Q: The target is lectoxin-Thr1, a C-type lectin from the snake Thrasops jacksonii, and the binder is a nanobody.

Target sequence: CCCPHDWLTLKGFCYKVFNEHKTWNDAEMFCRKYKPGCHLASIHSGEESTDLAEYVSDYLKSGGNVWIGLNDPQKKRSWQWTDRSQNNFYPWKQGEPNNRANNENCVELWSPLGYKNWNDESCASTRAYLCKCRF

Starting nanobody: ELQLVESGGGLVQAGGSLTVSCAASGDLSRYYSMGWSRQAPGKERELVAEITRRGRLRYADTVKGRFTISRDNAKNTLYLQMNSLKPEDTAMYYCAAVLVGDDYIEAHWGQGTQVTVSG

Predicted structure:
Amino acid sequence: CCCPHDWLTLKGFCYKVFNEHKTWNDAEMFCRKYKPGCHLASIHSGEESTDLAEYVSDYLKSGGNVWIGLNDPQKKRSWQWTDRSQNNFYPWKQGEPNNRANNENCVELWSPLGYKNWNDESCASTRAYLCKCRF
Amino acid sequence: ELQLVESGGGLVQAGGSLTVSCAASGDLSRYYSMGWSRQAPGKERELVAEITRRGRLRYADTVKGRFTISRDNAKNTLYLQMNSLKPEDTAMYYCAAVLVGDDYIEAHWGQGTQVTVSG
């Protein structure tokens, strides 16, 4: 019925941002450790996005971009959520995705707009990350 | 469609103060939030300050206590008062406004105004 201590409860889900920096894959595996159905976060509406942006902004006072659960493993710009939810919302920052160096296949919340836009980035980069679990 | 024009940048000595302004061509009260970001040469752009339409304020740790964001809805203008300036505050300062809908987020950026802190 309830999210763990220090997790945000939002519309049937629990969220937690972690300021320990990990590669995208390591972050996804970390989120999965909690239980079946936990992943790097998916985001599906402006309301979900802005609620999460406020939460992340309050938690990560020093800034920095944050991994979410969207990637393009086949490099065909066919973005997929790791929790297998439907792709229906893409608030990219202006000029993104740009696939700089042709290896930016993972997606992060972009801190210069207060985490309201997304940026593609190398999956090998290390970032803070946002987990989402169904409760 | 919304145009944002920054002004007020310039050269200032360390320890000094400066106010930058962002004039909007349209009604700012409809936007979810507005803010200032900055980009120093060779660095990534970073959020400096943000104000939501509900009045919530956020500042980067590097400027907290020294900078104040405010807005005047009657003049459609956003301000950043910068006090106790340091050389590391040198950057191009950009204004942004964020519109939020059910299935989109739309950001509008200005062209920037340069702030240079000597010393």

What does the site look like?

A: It spans a helical stretch of the target, including Gly46, Glu47, Thr50, Glu54 and Asp58, and loops carrying Phe89, Pro91, Trp110, Pro112, Leu113 and Lys116. Numbering runs sequentially along each chain, without an antibody scheme. Every structure and binding effect described here is computed, not measured.

Q: The starting nanobody is the first parent, the best design so far against which a mutation is judged. What does Glu50→Tyr in CDR2 do?

A: It is predicted to weaken binding greatly. Glu50 forms a salt bridge with target Lys116, and with tyrosine there is no reliable model of the complex. A bulky, neutral ring probably cannot replace that charge pairing.

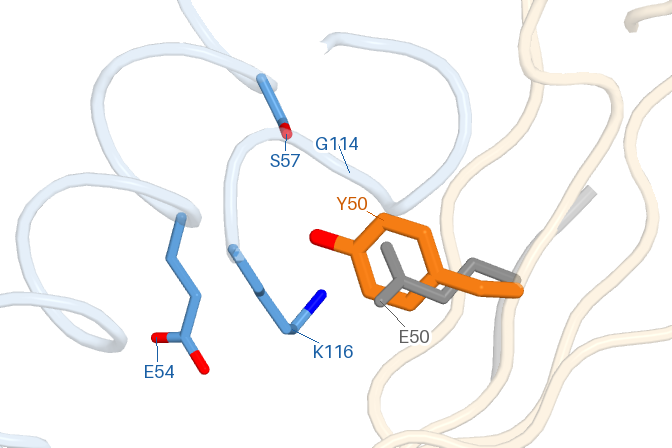
Glu50→Tyr is shown with the old side chain gray, the new one orange, and target Glu54, Ser57, Gly114 and Lys116 blue. These views use one predicted model apiece and draw its polar contacts as dashes; some don't hold up in repeat predictions, and the text doesn't count them.

Q: What about Arg56→Tyr, also in CDR2?

A: That is predicted to diminish binding. Arginine makes a salt bridge with target Asp58, which tyrosine only grazes. Binder Arg58 also trades its contact with target Ser57 for a salt bridge with target Glu54, so the cost may involve this rearrangement.

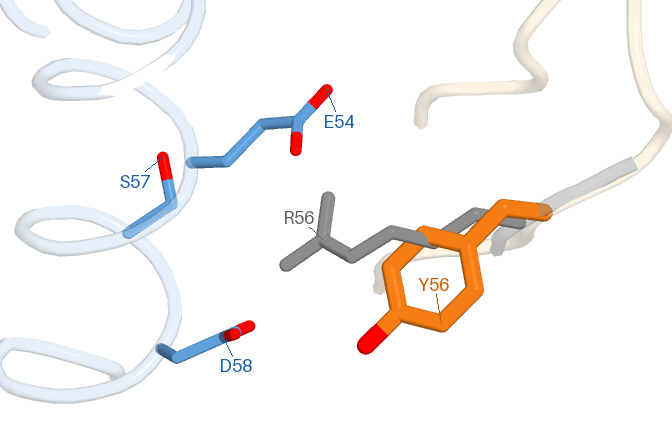
Arg56→Tyr is shown beside target Glu54, Ser57 and Asp58.

Q: And Asp103→Thr in CDR3?

A: Predicted binding is about the same, so the parent stays. Aspartate skims target Phe89, and threonine skims both Phe89 and Asn88, suggesting a peripheral position. Binder Arg58 gains a hydrogen bond to the backbone of target Glu54, without evident benefit.

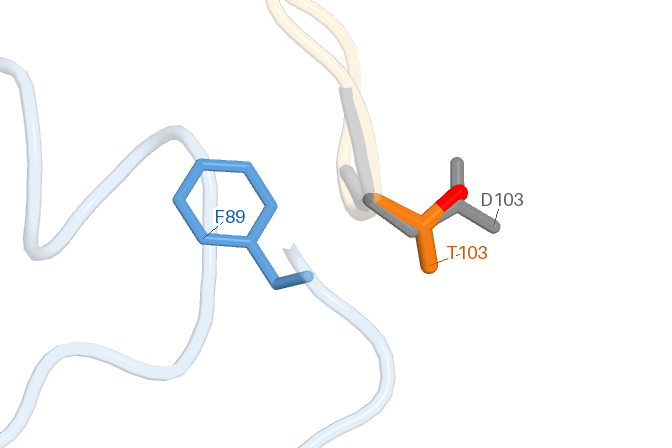
Asp103→Thr is shown near target Phe89.

Q: How does Glu50→Asp fare?

A: It is predicted to weaken binding sharply, and the nanobody has no dependable placement. Aspartate keeps the charge but is one carbon shorter. Together with the tyrosine result, this suggests that the bridge to target Lys116 needs both charge and reach.

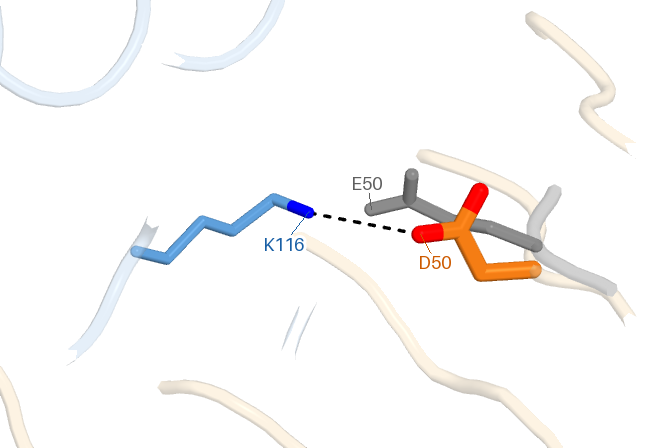
Glu50→Asp is shown with target Lys116.

Q: What happens with Ile105→Gln in CDR3?

A: Binding is predicted to diminish greatly. Isoleucine rests against target Phe89, Pro91 and Lys116, whereas glutamine yields no convincing complex. A polar amide is probably a poor partner for those nonpolar rings and the hydrocarbon stem of the lysine.

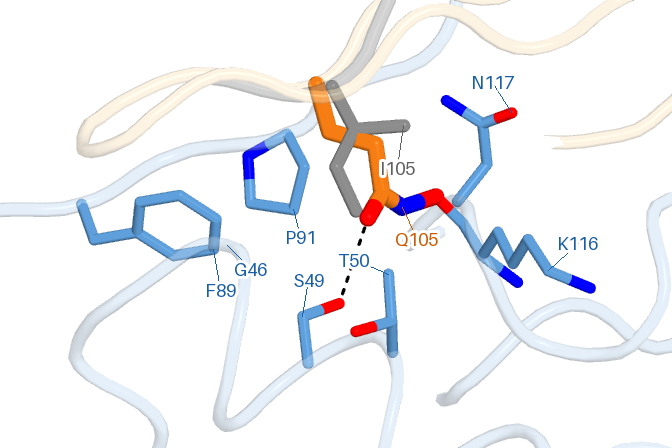
Ile105→Gln is shown among target residues including Phe89, Pro91 and Lys116.

Q: And Asp102→His, in the same loop?

A: This is predicted to strengthen binding, and the design becomes the parent. Histidine keeps aspartate's backbone-to-backbone hydrogen bond with target Gly46, while also lying against target Glu47 and hydrogen bonding to it. Binder Ile105 gains contact with Gly46 too. Replacing a negative charge near a glutamate with a hydrogen bond donor plausibly explains the gain.

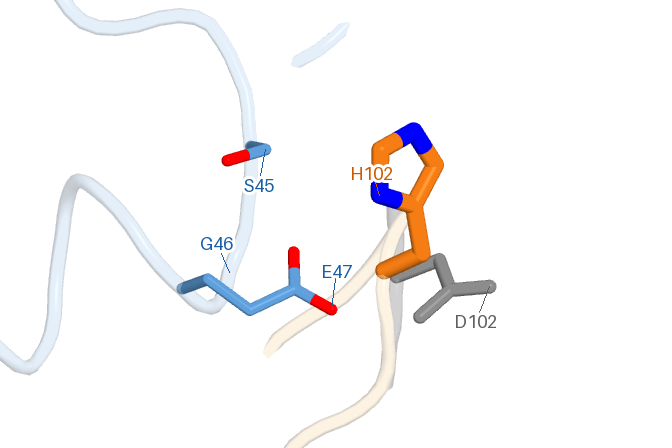
Asp102→His is shown beside target Ser45, Gly46 and Glu47.

Q: What does His102→Pro do to that parent?

A: It is predicted to weaken binding greatly. The backbone bond to target Gly46 survives, but the Glu47 contacts vanish, as proline has no donor to offer. Farther away, binder Ser37 and Arg45 lose target Pro112, and binder Arg58 loses target Ser57. The rigid ring may alter how the whole nanobody sits.

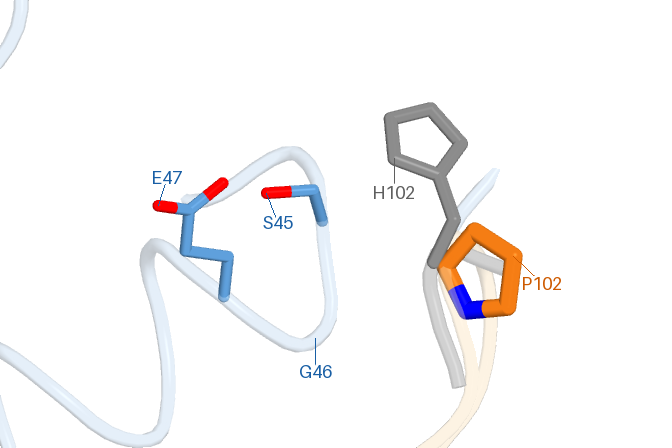
His102→Pro is shown with target Ser45, Gly46 and Glu47.

Q: Back in CDR2, what about Arg56→Lys?

A: It is predicted to leave binding essentially unchanged and is not kept. Lysine, also long and positive, preserves the salt bridge with target Asp58.

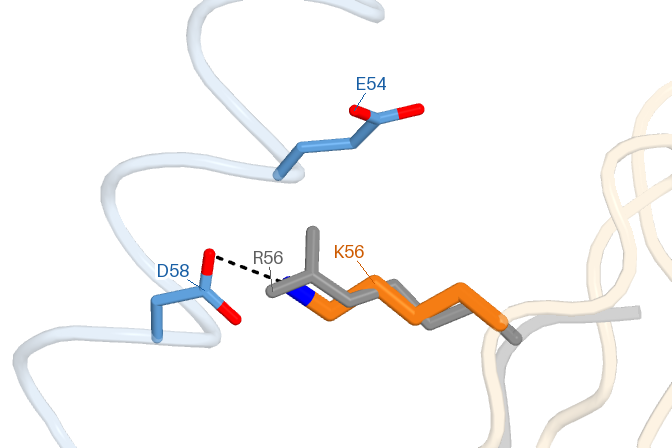
Arg56→Lys is shown beside target Glu54 and Asp58.

Q: And Arg56→Ala?

A: Again predicted binding holds level, and the parent stays. Alanine makes no lasting target contact, and binder Val98 loses its contact with target Lys116. The bridge to Asp58 therefore seems dispensable in this parent. Tyrosine's earlier cost may reflect its bulky ring more than the missing charge.

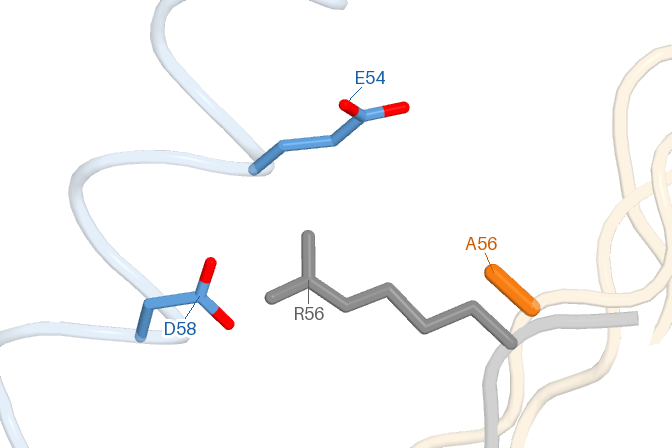
Arg56→Ala is shown with target Glu54 and Asp58.

Q: What comes of Gly101→Gln in CDR3?

A: Little change in binding is predicted, so glycine stays. A glancing contact with target Gly46 becomes a backbone-to-backbone hydrogen bond. Binder Glu1 and Asp103 gain hydrogen bonds with target Gln94 and Tyr90 respectively, and binder Arg45 meets target Trp110. However, binder Ile105 parts from target Lys116, and binder Ala107 from target Leu113. The gains and losses may cancel.

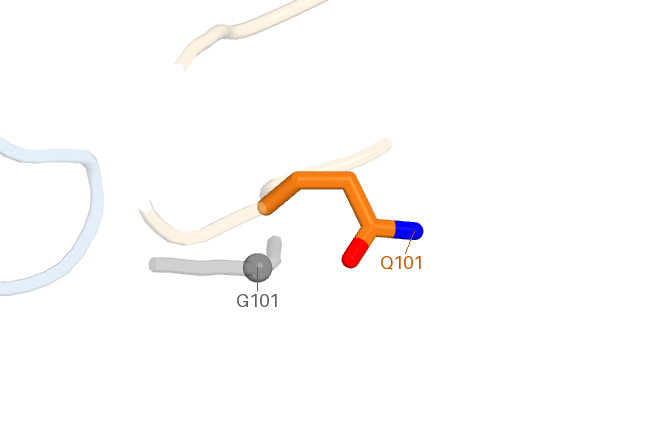
Gly101→Gln is shown with no target residue close enough to draw.

Q: How about Ile105→Leu?

A: It is predicted to boost binding slightly, and it joins His102 in the new parent. Leucine still nestles against target Phe89, Pro91 and Lys116, though it drops the contact with Gly46. Staying hydrophobic appears to suit this patch, but the contacts do not explain leucine's small edge.

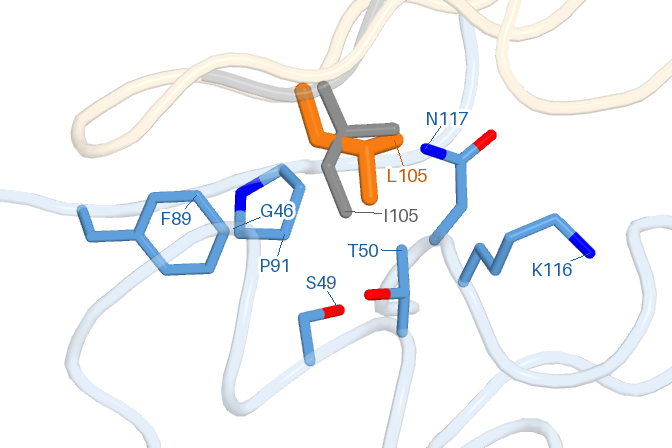
Ile105→Leu is shown among target residues including Gly46, Phe89, Pro91 and Lys116.

Q: What does Leu28→Ile in CDR1 do?

A: It is predicted to diminish binding severely. Neither residue holds a steady contact with the target, yet binder Tyr32 loses its hold on target Thr50, Glu54 and Lys116. New salt bridges from binder Arg54 to target Asp51 and Glu54 do not compensate. Leu28 may support the shape of CDR1, which a side chain branching nearer the backbone could disturb.

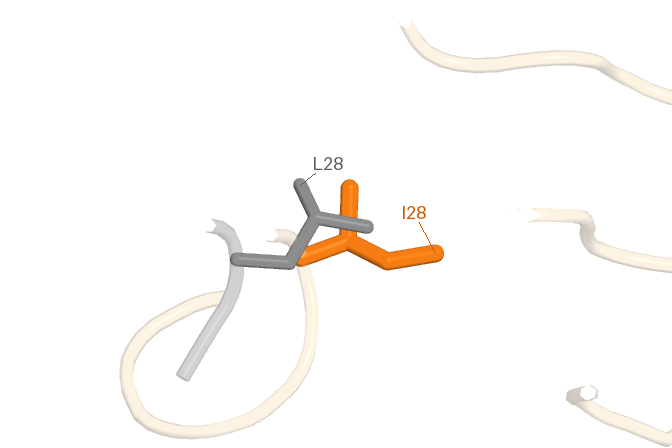
Leu28→Ile is shown with no target residue near enough to appear.

Q: And Val100→Asp in CDR3?

A: Binding is predicted to weaken greatly. Valine fits against target Gly46 and Thr50, while the aspartate variant has no trustworthy docked arrangement. Burying a negative charge against an already acidic helix is probably costly.

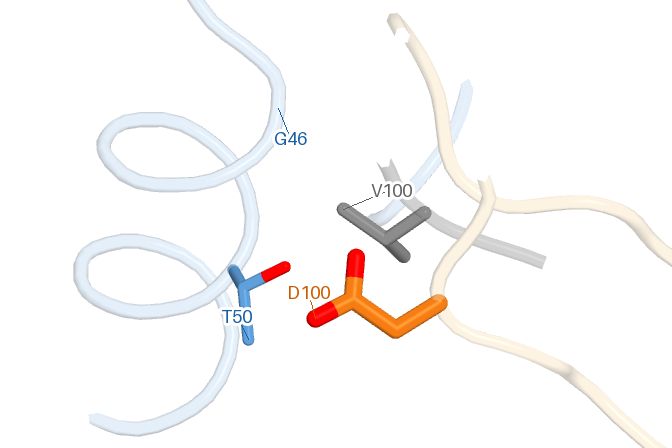
Val100→Asp is shown beside target Gly46 and Thr50.

Q: What about Ser33→Tyr in CDR1?

A: That is predicted to weaken binding. Serine only brushes target Lys116, and tyrosine presses against it, but binder Tyr32 loses its own contact there. Binder Leu47 also leaves target Pro112, and binder Arg56 loses a salt bridge that the parent makes with target Glu54. Although binder Arg53 and Arg58 gain polar contacts with the helix, the larger ring may crowd out more useful interactions.

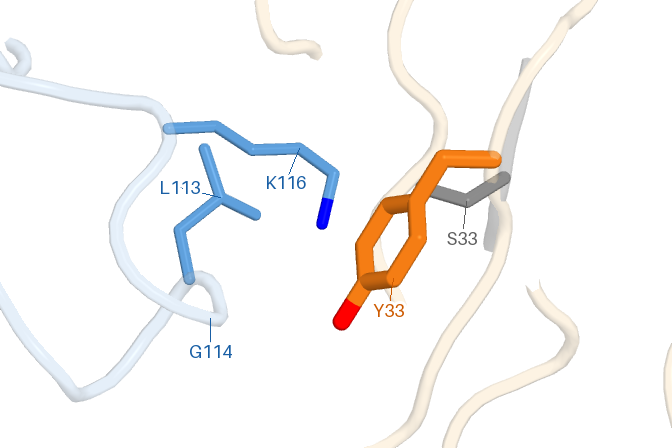
Ser33→Tyr is shown with target Leu113, Gly114 and Lys116.

Q: Next door, how does Tyr32→Met fare?

A: It is predicted to diminish binding. Tyrosine lies against target Thr50 and Lys116 and hydrogen bonds to Glu54. Methionine, lacking both ring and hydroxyl, keeps none of this. Binder Ser33 picks up target Lys116 and binder Thr52 meets target Glu54, while binder Arg56 loses its bridge to that glutamate. These substitute contacts apparently fall short.

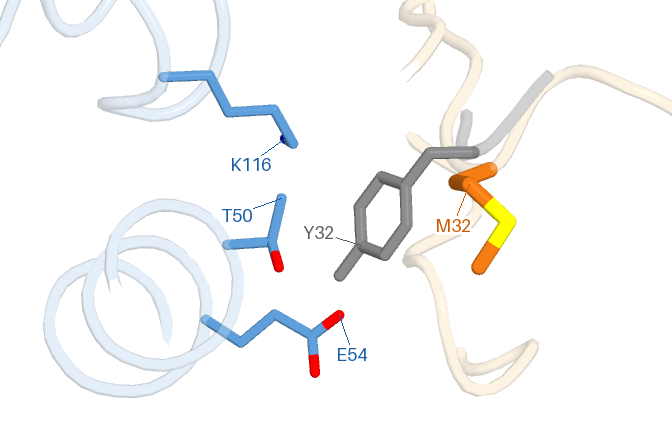
Tyr32→Met is shown beside target Thr50, Glu54 and Lys116.

Q: What does His102→Pro do now that the parent carries Leu105?

A: It is again predicted to weaken binding, though less severely. The backbone bond with target Gly46 remains and the Glu47 contacts go. This time the framework keeps its hold on target Pro112, and binder Arg54 and Arg58 gain contacts with target Glu54, which may soften the loss.

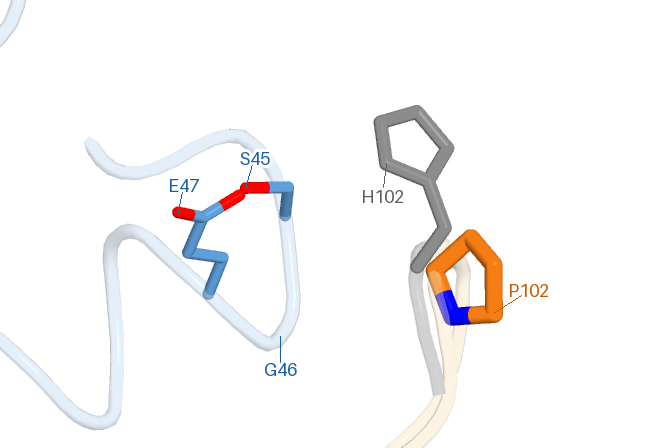
His102→Pro is shown near target Ser45, Gly46 and Glu47.

Q: And Arg58→Asn in CDR2?

A: It is predicted to strengthen binding and is carried forward. In the parent, arginine touches target Ser57 and forms a salt bridge with Asp58, whereas asparagine merely grazes Ser57. Binder Arg56, meanwhile, gains a hydrogen bond to the backbone of target Glu54. Removing a neighbouring positive charge may let Arg56 settle better, though the contacts alone do not establish why.

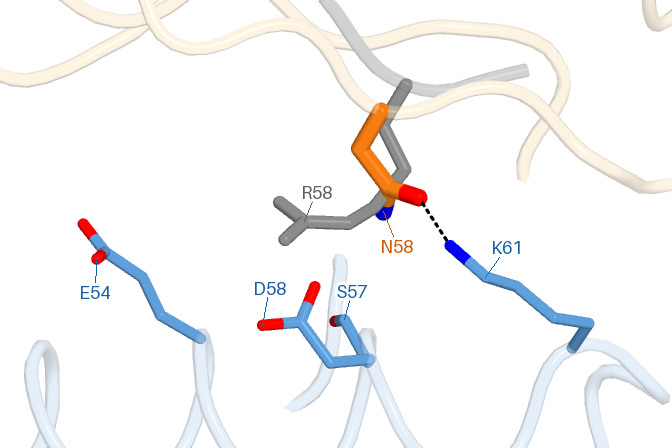
Arg58→Asn is shown with target Glu54, Ser57, Asp58 and Lys61.

Q: Which design is best overall?

A: The one combining Asp102→His, Ile105→Leu and Arg58→Asn. Together they are predicted to boost binding greatly over the start, and the interface is modelled with confidence.

Final nanobody: ELQLVESGGGLVQAGGSLTVSCAASGDLSRYYSMGWSRQAPGKERELVAEITRRGRLNYADTVKGRFTISRDNAKNTLYLQMNSLKPEDTAMYYCAAVLVGHDYLEAHWGQGTQVTVSG

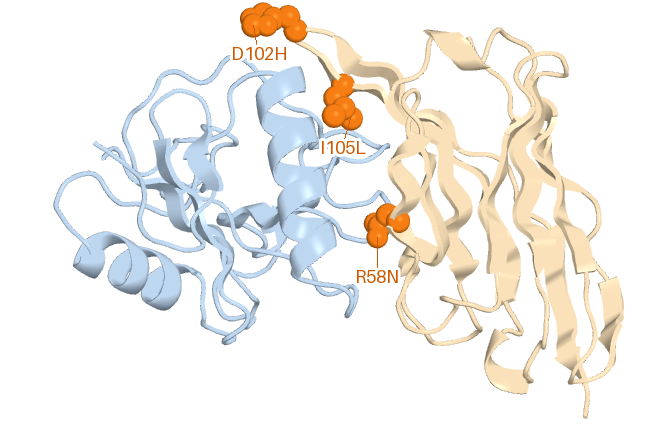
The whole final complex is shown with the target pale blue, the binder pale orange, and the side chains that differ from the start as orange spheres.

Q: So what does this target want from a binder?

A: The predictions favor surrounding target Lys116 with a full-length glutamate at binder position 50, a tyrosine at 32 that also reaches target Glu54, and a hydrophobic residue at 105 that covers target Phe89 and Pro91, with leucine slightly ahead. Along the helix, they favor a nonpolar valine at binder position 100, histidine at 102 facing target Glu47, and asparagine over arginine at 58. Binder position 56 accepts arginine, lysine or alanine, and 101 and 103 tolerate the mutations tried. The framework contacts with target Trp110, Pro112 and Leu113 persist in the final design, but no trial mutates them.

The predictions argue against shortening binder Glu50 or making it aromatic, and against glutamine at 105, aspartate at 100, proline at 102, methionine at 32, and tyrosine at 33 or 56. They also favor keeping binder Leu28, which seems to matter despite lying outside the interface.